Let's begin with a tyrosine. It is the only one in our target, a molybdenum-pterin binding domain-containing protein from Pseudomonadota, and it sits on a strand that offers a partner both backbone hydrogen bonds and hydrophobic side chains.

Here is the target: MGDCVKISARNRLKGSIVEVRKGQTTAHVRIDVGGGSVVTASITNEAVDELGLAVGQVCYAIIKASDVMVGLES

And here is our starting minibinder, 78 residues long: SHVSVTATILKDGDLIVTVDGQTYTFKKDGDKYLAKVDGVVIIATSKDLVEEIAEVVAEILVGADDVEVEIEEEDDDS

A model of the two together, with the target as the first chain:
């Protein structure tokens, strides 16, 4: 079973960066997308520095439909 | 208003989005594509999302909802 009906990859989530946490080589960028939900993106420390990512910036997360997993409560 | 957007997938995997003569490079970072457009960060999980990426860029820059997207791949053999 596919993860959903046929969709055209329309998962774009607008939010604000609320945390940028660098690890050894990769950083976790946390994006508050409203409703108490936070999306975490893993990107390289270099990308964080090159783009000047910082808390408070507006961010769009554009997510391929096949990368979204459906969990059901039951 | 009508806004035309061209998206070009480069040989090394980067994506170039051009809106109204302005060019924005989405750098490939692992399996993700990243840029900052007019102070707004865009993180996309696949180049297959090029149409959605272009729409977001156009919305950020000109506020347009009616966007015509042309997708090109460059072959660096010249």
């Amino acid at each position: 079973m596919g993860d959903c009906v046929k969709i055209s990859a329309r998962n774009r989530l607008k939010g604000s960066i609320v945390e940028v946490r660098k690890g050894q080589t990769t950083a976790h960028v946390r994006i508050d997308v409203g409703g108490g939900s936070v999306v975490t993106a893993s990107i390289t420390n270099e990308a964080v520095d090159e783009l000047g990512l910082a808390v408070g910036q507006v961010c769009y997360a554009i997510i391929k439909a096949s990368d979204v997993m459906v969990g059901l409560e039951s | 208003s009508h806004v035309s957007v061209t998206a070009t997938i480069l040989k090394d995997g980067d994506l170039i989005v051009t809106v109204d003569g302005q060019t924005y490079t989405f750098k490939k970072d692992g399996d993700k594509y990243l840029a900052k457009v007019d102070g707004v960060v865009i993180i996309a999980t696949s180049k297959d999302l090029v149409e959605e990426i272009a729409e977001v860029v156009a919305e950020i820059l000109v506020g347009a909802d009616d966007v015509e997207v042309e997708i090109e791949e460059e072959d660096d053999d010249s």

Every structure here is predicted, and every binding outcome is inferred from those predictions, with nothing measured.

Our tyrosine is target Y60. The binder's fifth strand runs alongside it, with V41 and I43 pairing with the backbone of target V58, Y60 and I62. The binder's third and fourth strands reach toward target S42, T44 and L51. Its helix covers target Y60 and I62, and its acidic residues meet target R12 and K64. We compare each variant with the baseline, meaning the best design so far, and all substitutions are in the binder.

## Variant 1: L34V/V57A

Put simply, L34V/V57A is predicted to make this binder stick to the target more tightly. On the fourth strand, L34 rests against target I43 and L51. The shorter valine keeps only L51, while binder K32 settles against target I43. Helix position 57 has no lasting target contact in either form, and nearby binder I53 loses touch with target I62. Smaller side chains may let the binder seat better, but we can't separate their effects. Both go into the baseline.

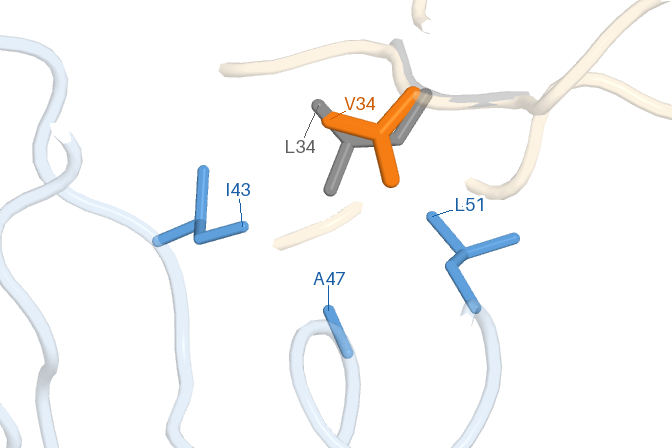
L34V beside target I43, A47 and L51, with the old side chain in gray, the new one in orange and target residues in blue. Dashes in these pictures mark polar contacts in a single prediction; only those that persist from model to model count as bonds in the text.

## Variant 2: D38N/T45S/E74A

Under D38N/T45S/E74A, the modelled interface becomes weaker. All three sit in loops, and only position 45 engages the target. Serine keeps the hydrogen bonds to the backbone of target I62 and K64, but here it loses threonine's packing against I63. Meanwhile, target I43 trades binder K32 for V34. These small shifts don't establish a cause, and the baseline stays.

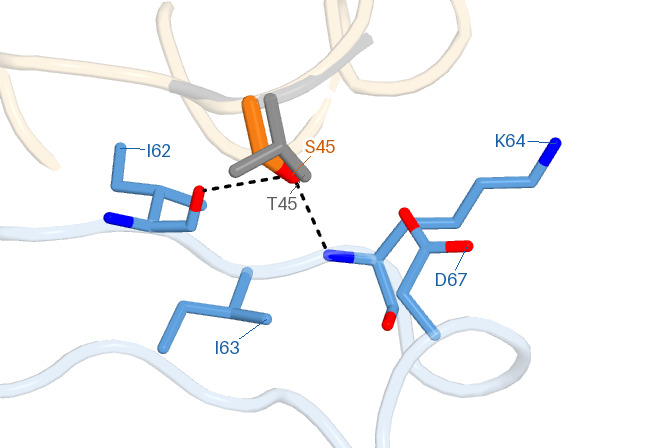
T45S with target I62, I63, K64 and D67.

## Variant 3: D29K/K36W/E55Y

The D29K/K36W/E55Y variant is expected to bind the target far worse. In the baseline, binder D29 hydrogen-bonds to target T44, binder K36 to the backbone of target L51 and G52, and binder E55 forms a salt bridge with target R12. The variant can't be placed reliably, so we have no new contacts to read. Reversing one charge and removing two others plausibly disrupts polar anchors right across the site.

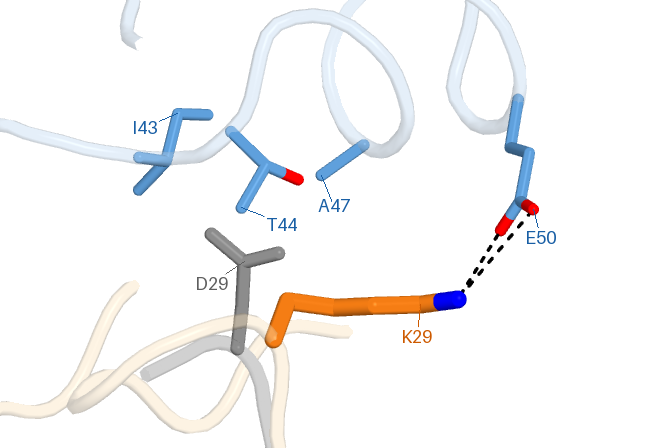
D29K with target I43, T44, A47 and E50.

## Variant 4: K32E/K36A/I60L

K32E/K36A/I60L makes the binder stick much less tightly in the prediction. Look at the fourth-strand lysines, whose long, amine-tipped side chains suit backbone carbonyls. K32 bonds to target S42, and K36 to target L51 and G52. Glutamate and alanine can't donate those bonds, and they hardly reach the target. On the helix, leucine still meets target Y60, so I suspect the lysines. Extra packing elsewhere, on target I43 and I62, doesn't compensate.

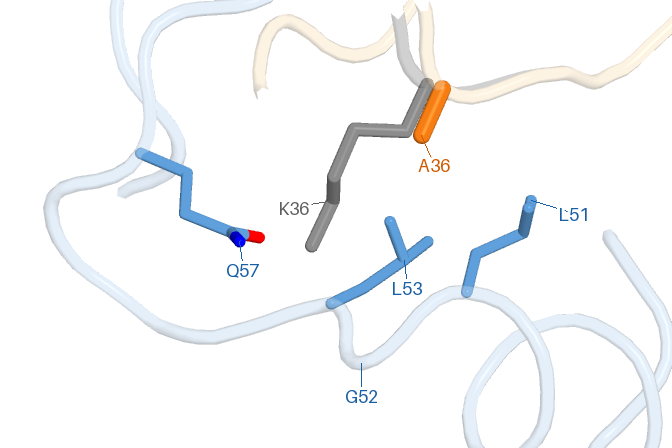
K36A with target L51, G52, L53 and Q57.

## Variant 5: K32T/K36V/V41W

Under K32T/K36V/V41W, the computed interface becomes far weaker. The tryptophan preserves the fifth strand's backbone pairing and valine's contacts with target L53 and C59. It also spreads onto target L51, G52 and Q57, hydrogen-bonding to Q57. But the shorter residues at 32 and 36 lose the lysines' bonds, and binder I43 leaves target A41. Perhaps the added packing can't repay those losses, or perhaps the large ring is itself a burden.

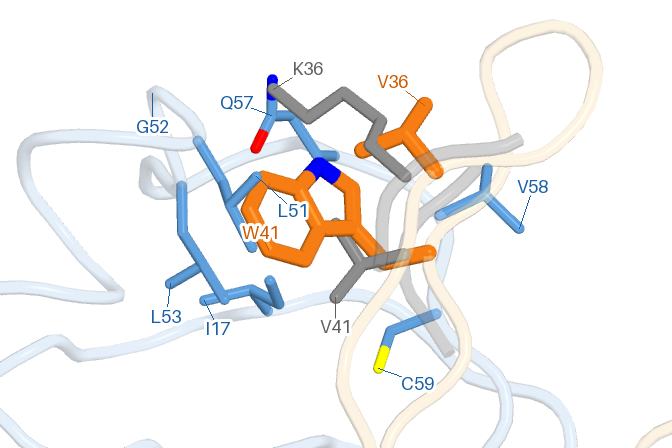
V41W and K36V with target I17, L51, G52, L53, Q57, V58 and C59.

## Variant 6: Y24F/K32A

The Y24F/K32A variant binds worse, according to the prediction. Position 24, on the third strand, makes no regular target contact with or without its hydroxyl. Alanine at 32 gives up the hydrogen bond to target S42 and the packing against target I43. This is our clearest suggestion that K32 matters, although Y24F could act through the binder's own fold.

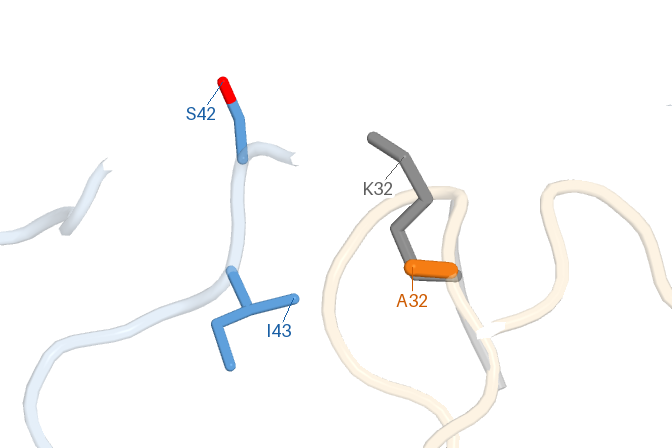
K32A with target S42 and I43.

## Variant 7: K27L/E70T

Put simply, K27L/E70T leaves the binder's predicted grip about as it was. On the third strand, K27 only grazes target E50, whereas leucine lies against E50 and L51 on the target's helix. Position 70 stays out of the interface. Binder V34 and T45 gain contacts too, but K32 and K36 lose their packing, so gains and losses may cancel. We carry neither substitution forward.

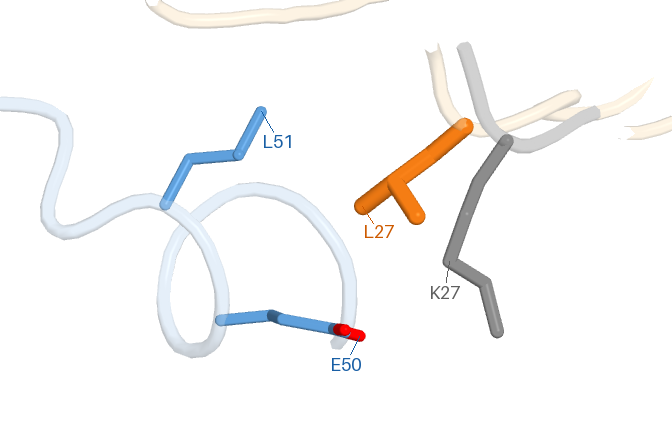
K27L with target E50 and L51.

## Variant 8: V41E/V56A

Under V41E/V56A, we get a far weaker predicted interface. Binder V41 normally nestles against target L53 and C59, while V56, on the helix, covers target R12, Y60 and I62. No dependable bound arrangement emerges for the variant. A charge in that hydrophobic spot is likely to be costly, and alanine would cover less of the target strand. Either or both could be responsible.

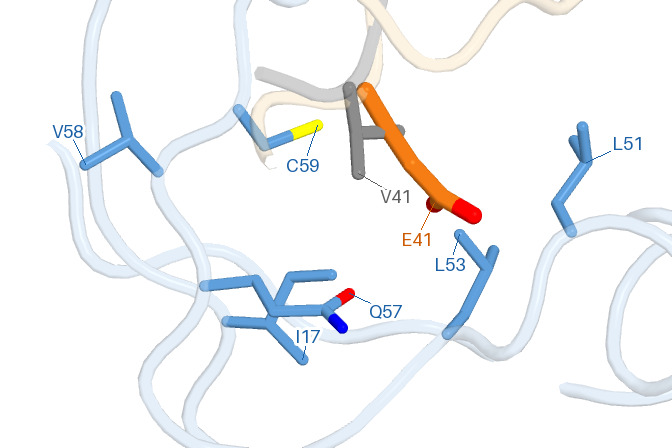
V41E, laid onto the baseline's pose, with target I17, L51, L53, Q57, V58 and C59.

## Variant 9: K36T/A44Y

The K36T/A44Y variant is computed to bind far worse. Threonine is probably too short to reproduce K36's bonds to the backbone of target L51 and G52. On the fifth strand, A44 just brushes target I62, and a tyrosine there might crowd the paired strands. Treat both ideas as inferences, because the variant's position on the target is uncertain.

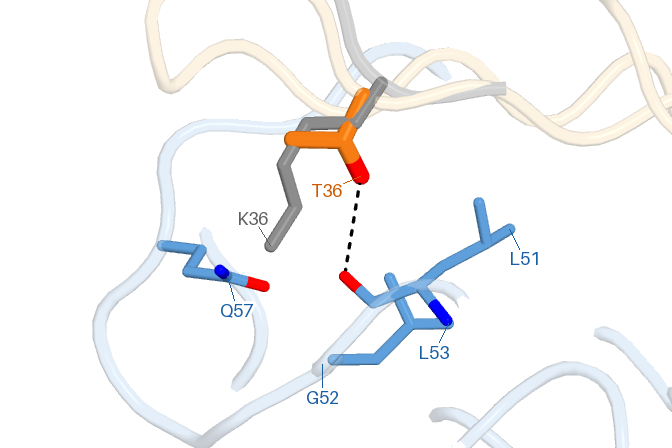
K36T with target L51, G52, L53 and Q57.

## Variant 10: D48P/E55D

D48P/E55D is predicted to loosen the binder's hold greatly. In the baseline, loop residue D48 forms a salt bridge with target K64, and helix residue E55 does so with target R12. Proline removes a charge and constrains the loop, while aspartate keeps its charge but has less reach. Both pairings may suffer, though we have no trustworthy complex in which to check.

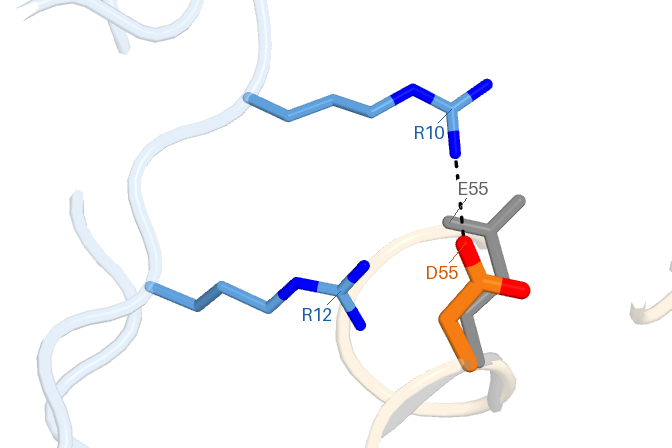
E55D with target R10 and R12.

## Variant 11: K27L/A35G/T45S

Under K27L/A35G/T45S, the modelled interface becomes stronger. L27 now lies against target A47 as well as E50 and L51, a largely nonpolar patch that suits leucine. Position 35, on the fourth strand, only skims target L51 before and after. S45 keeps threonine's hydrogen bonds and, this time, the packing against target I63. Elsewhere, binder I43 gains target I43 and binder E52 gains target I62, while K32 and K36 lose packing but keep their hydrogen bonds.

Notice that we have seen K27L in a neutral variant and T45S in a losing one. Glycine might let the sheet adjust around them, but we can credit only the combination. All three join the baseline.

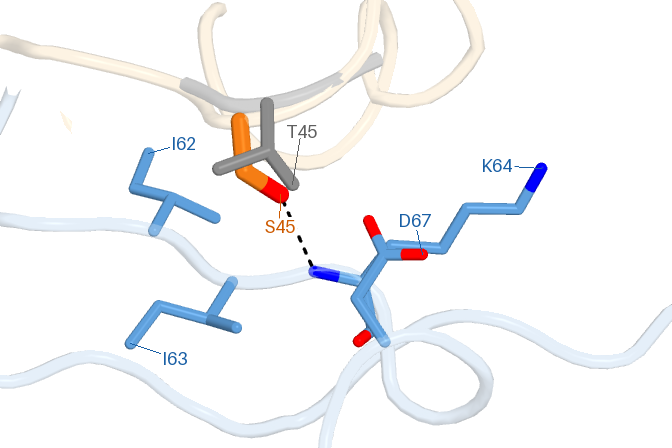
T45S beside target I62, I63, K64 and D67.

## Variant 12: L61A/E70T

The L61A/E70T variant is expected to bind about equally well. Neither position 61 on the helix nor position 70 on the sixth strand holds a contact with the target, before or after. That probably explains why trimming a leucine and removing a charge matter so little here. We keep the baseline.

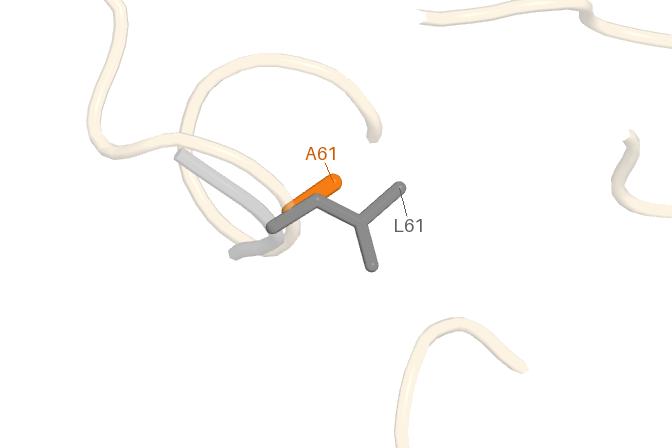
L61A, with no target residue close enough to draw.

## Variant 13: D12K/D14N

With D12K/D14N, the binder is predicted to stick much as before. These residues, in a loop and on the second strand, lie outside the interface, which seems indifferent to their shift toward positive charge. Binder I43 does lose target I43, and binder E52 loses target I62, suggesting that those recently gained contacts aren't essential. The baseline is unchanged.

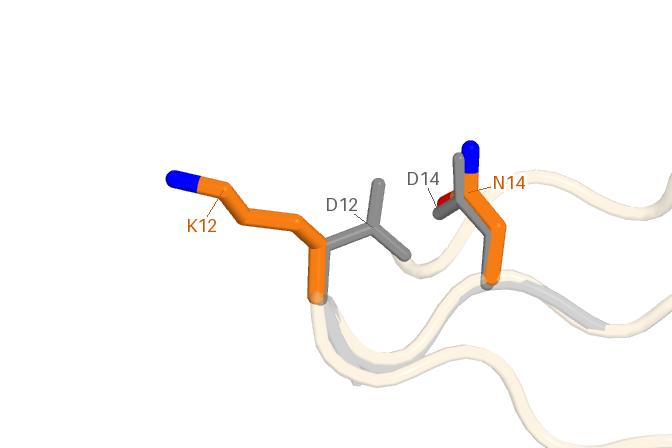
D12K and D14N, with no target residue near enough to show.

## Variant 14: S4N/K28R/E74A

Under S4N/K28R/E74A, the computed interface becomes neither appreciably stronger nor weaker. None of these positions engages the target in either form. K28 is instructive because it lies between binder L27 and D29, which both do. Side chains alternate faces along a strand, so it presumably points away. Again, we carry nothing forward.

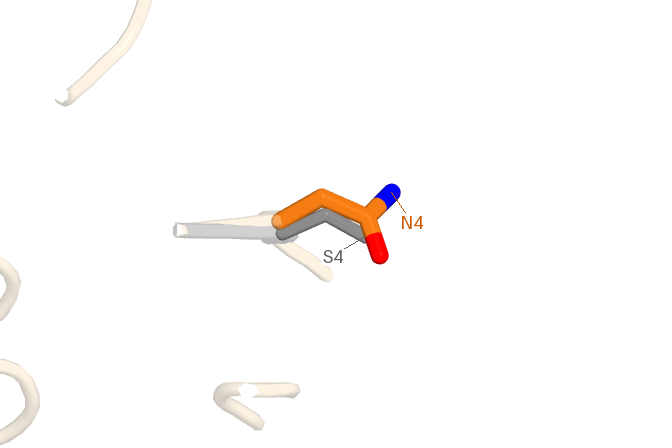
S4N, with the old binder laid onto the new pose and no target residue close enough to draw.

## Variant 15: V40Y/I42Y/A44F

The V40Y/I42Y/A44F variant binds far worse in the prediction. These substitutions line one face of the fifth strand with aromatic rings. Position 40 keeps target V58 but loses Y60, position 42 moves from target I62 to Y60, and F44 now presses on target I62. Binder L49 loses target I62 and I63, and binder E52 also loses I62. My reading is that the rings together crowd the binder's loop and helix away from the target strand.

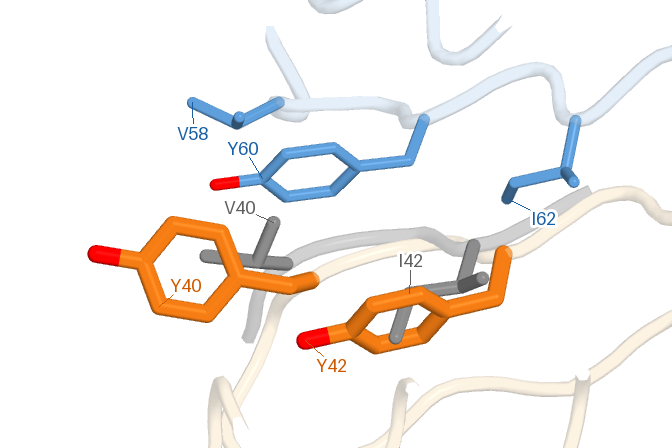
V40Y and I42Y with target V58, Y60 and I62.

## Variant 16: D38N/E70T

Put simply, D38N/E70T leaves predicted binding about where it was, and the baseline stands. Each substitution removes a negative charge at a position with no persistent target contact. E70T has now appeared in three neutral variants, so that sixth-strand position seems to accept threonine readily.

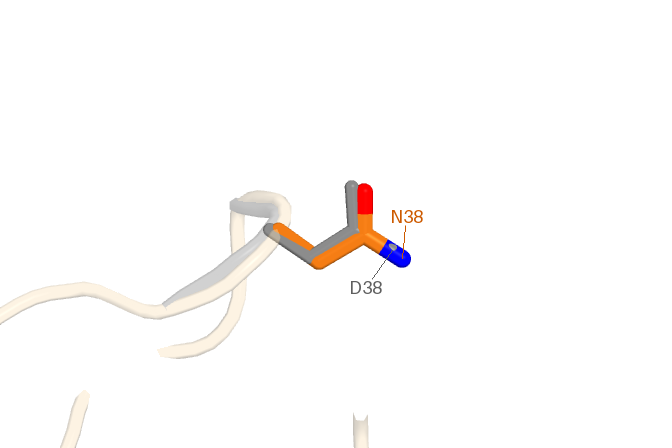
D38N, with no target residue within drawing distance.

## Variant 17: A44V/L49N

Under A44V/L49N, the interface is predicted to become far weaker. Valine makes fuller contact with target I62 than alanine does. In the following loop, L49 spans target I62, I63 and K64, but asparagine loses I63 and puts a polar amide against hydrophobic I62. That mismatch is a plausible cause. So is crowding at 44, since every variant enlarging that alanine fares badly, though always alongside other substitutions.

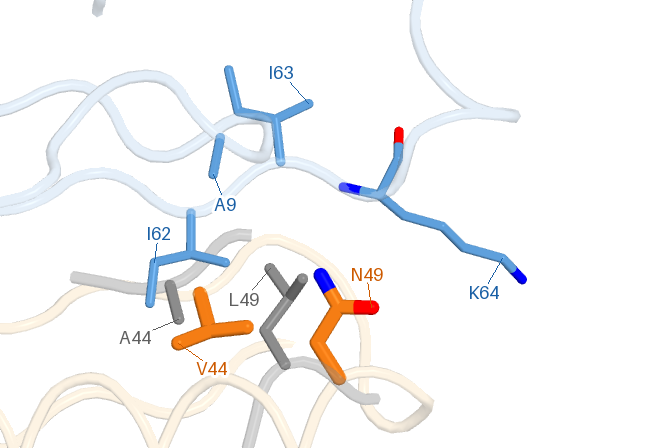
L49N and A44V with target A9, I62, I63 and K64.

## Variant 18: E52Y/V56I/E59T

The E52Y/V56I/E59T variant is expected to bind worse. All three lie on the binder's helix. Tyrosine at 52 keeps target I62 and exchanges A9 for I7 and S8, while isoleucine at 56 touches the same target residues as valine. Threonine at 59, short and uncharged, loses the salt bridge to target R12. That is the most obvious cost, although the added bulk at 52 and 56 may contribute.

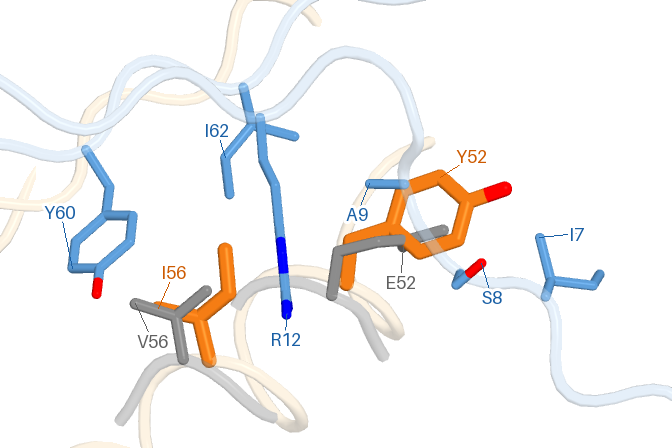
E52Y and V56I with target I7, S8, A9, R12, Y60 and I62.

## What this target wants

Our best design is variant 11, which carries K27L/L34V/A35G/T45S/V57A relative to the start. It is predicted to bind far better than the starting design, with a confidently modelled interface.

Here is its sequence: SHVSVTATILKDGDLIVTVDGQTYTFLKDGDKYVGKVDGVVIIASSKDLVEEIAEVAAEILVGADDVEVEIEEEDDDS

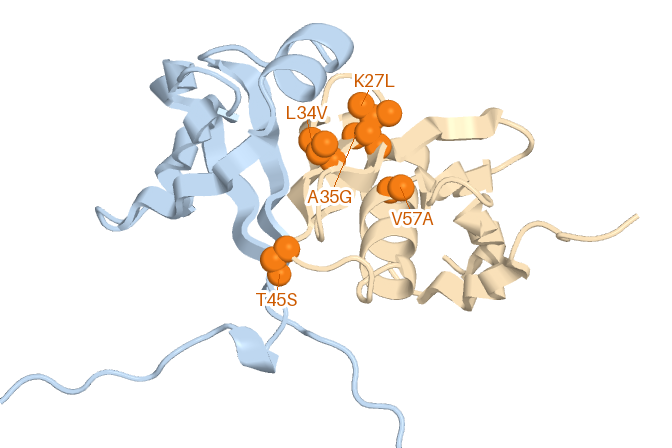
The whole final complex, with the target in pale blue, the binder in pale orange and side chains that differ from the start as orange spheres.

So what should you take away? The predictions favor a binder strand paired with the backbone of target V58, Y60 and I62, with valines and isoleucines at binder positions 40 to 43 and a small residue at 44. Around that strand they favor modest hydrophobic side chains: L49 and V56 over target I62, and L27 and V34 against target L51.

They also favor keeping the polar rim. Binder K32 and K36 reach the target's backbone, binder D29 bonds to target T44, binder D48 pairs with target K64, and binder E55 and E59 pair with target R12.

Because substitutions always come in groups here, each single-position preference is an inference. With that caution, the predictions argue against shortening those lysines, disturbing the salt bridges, putting charged or polar groups at 41 or 49, and loading the pairing strand with aromatic rings.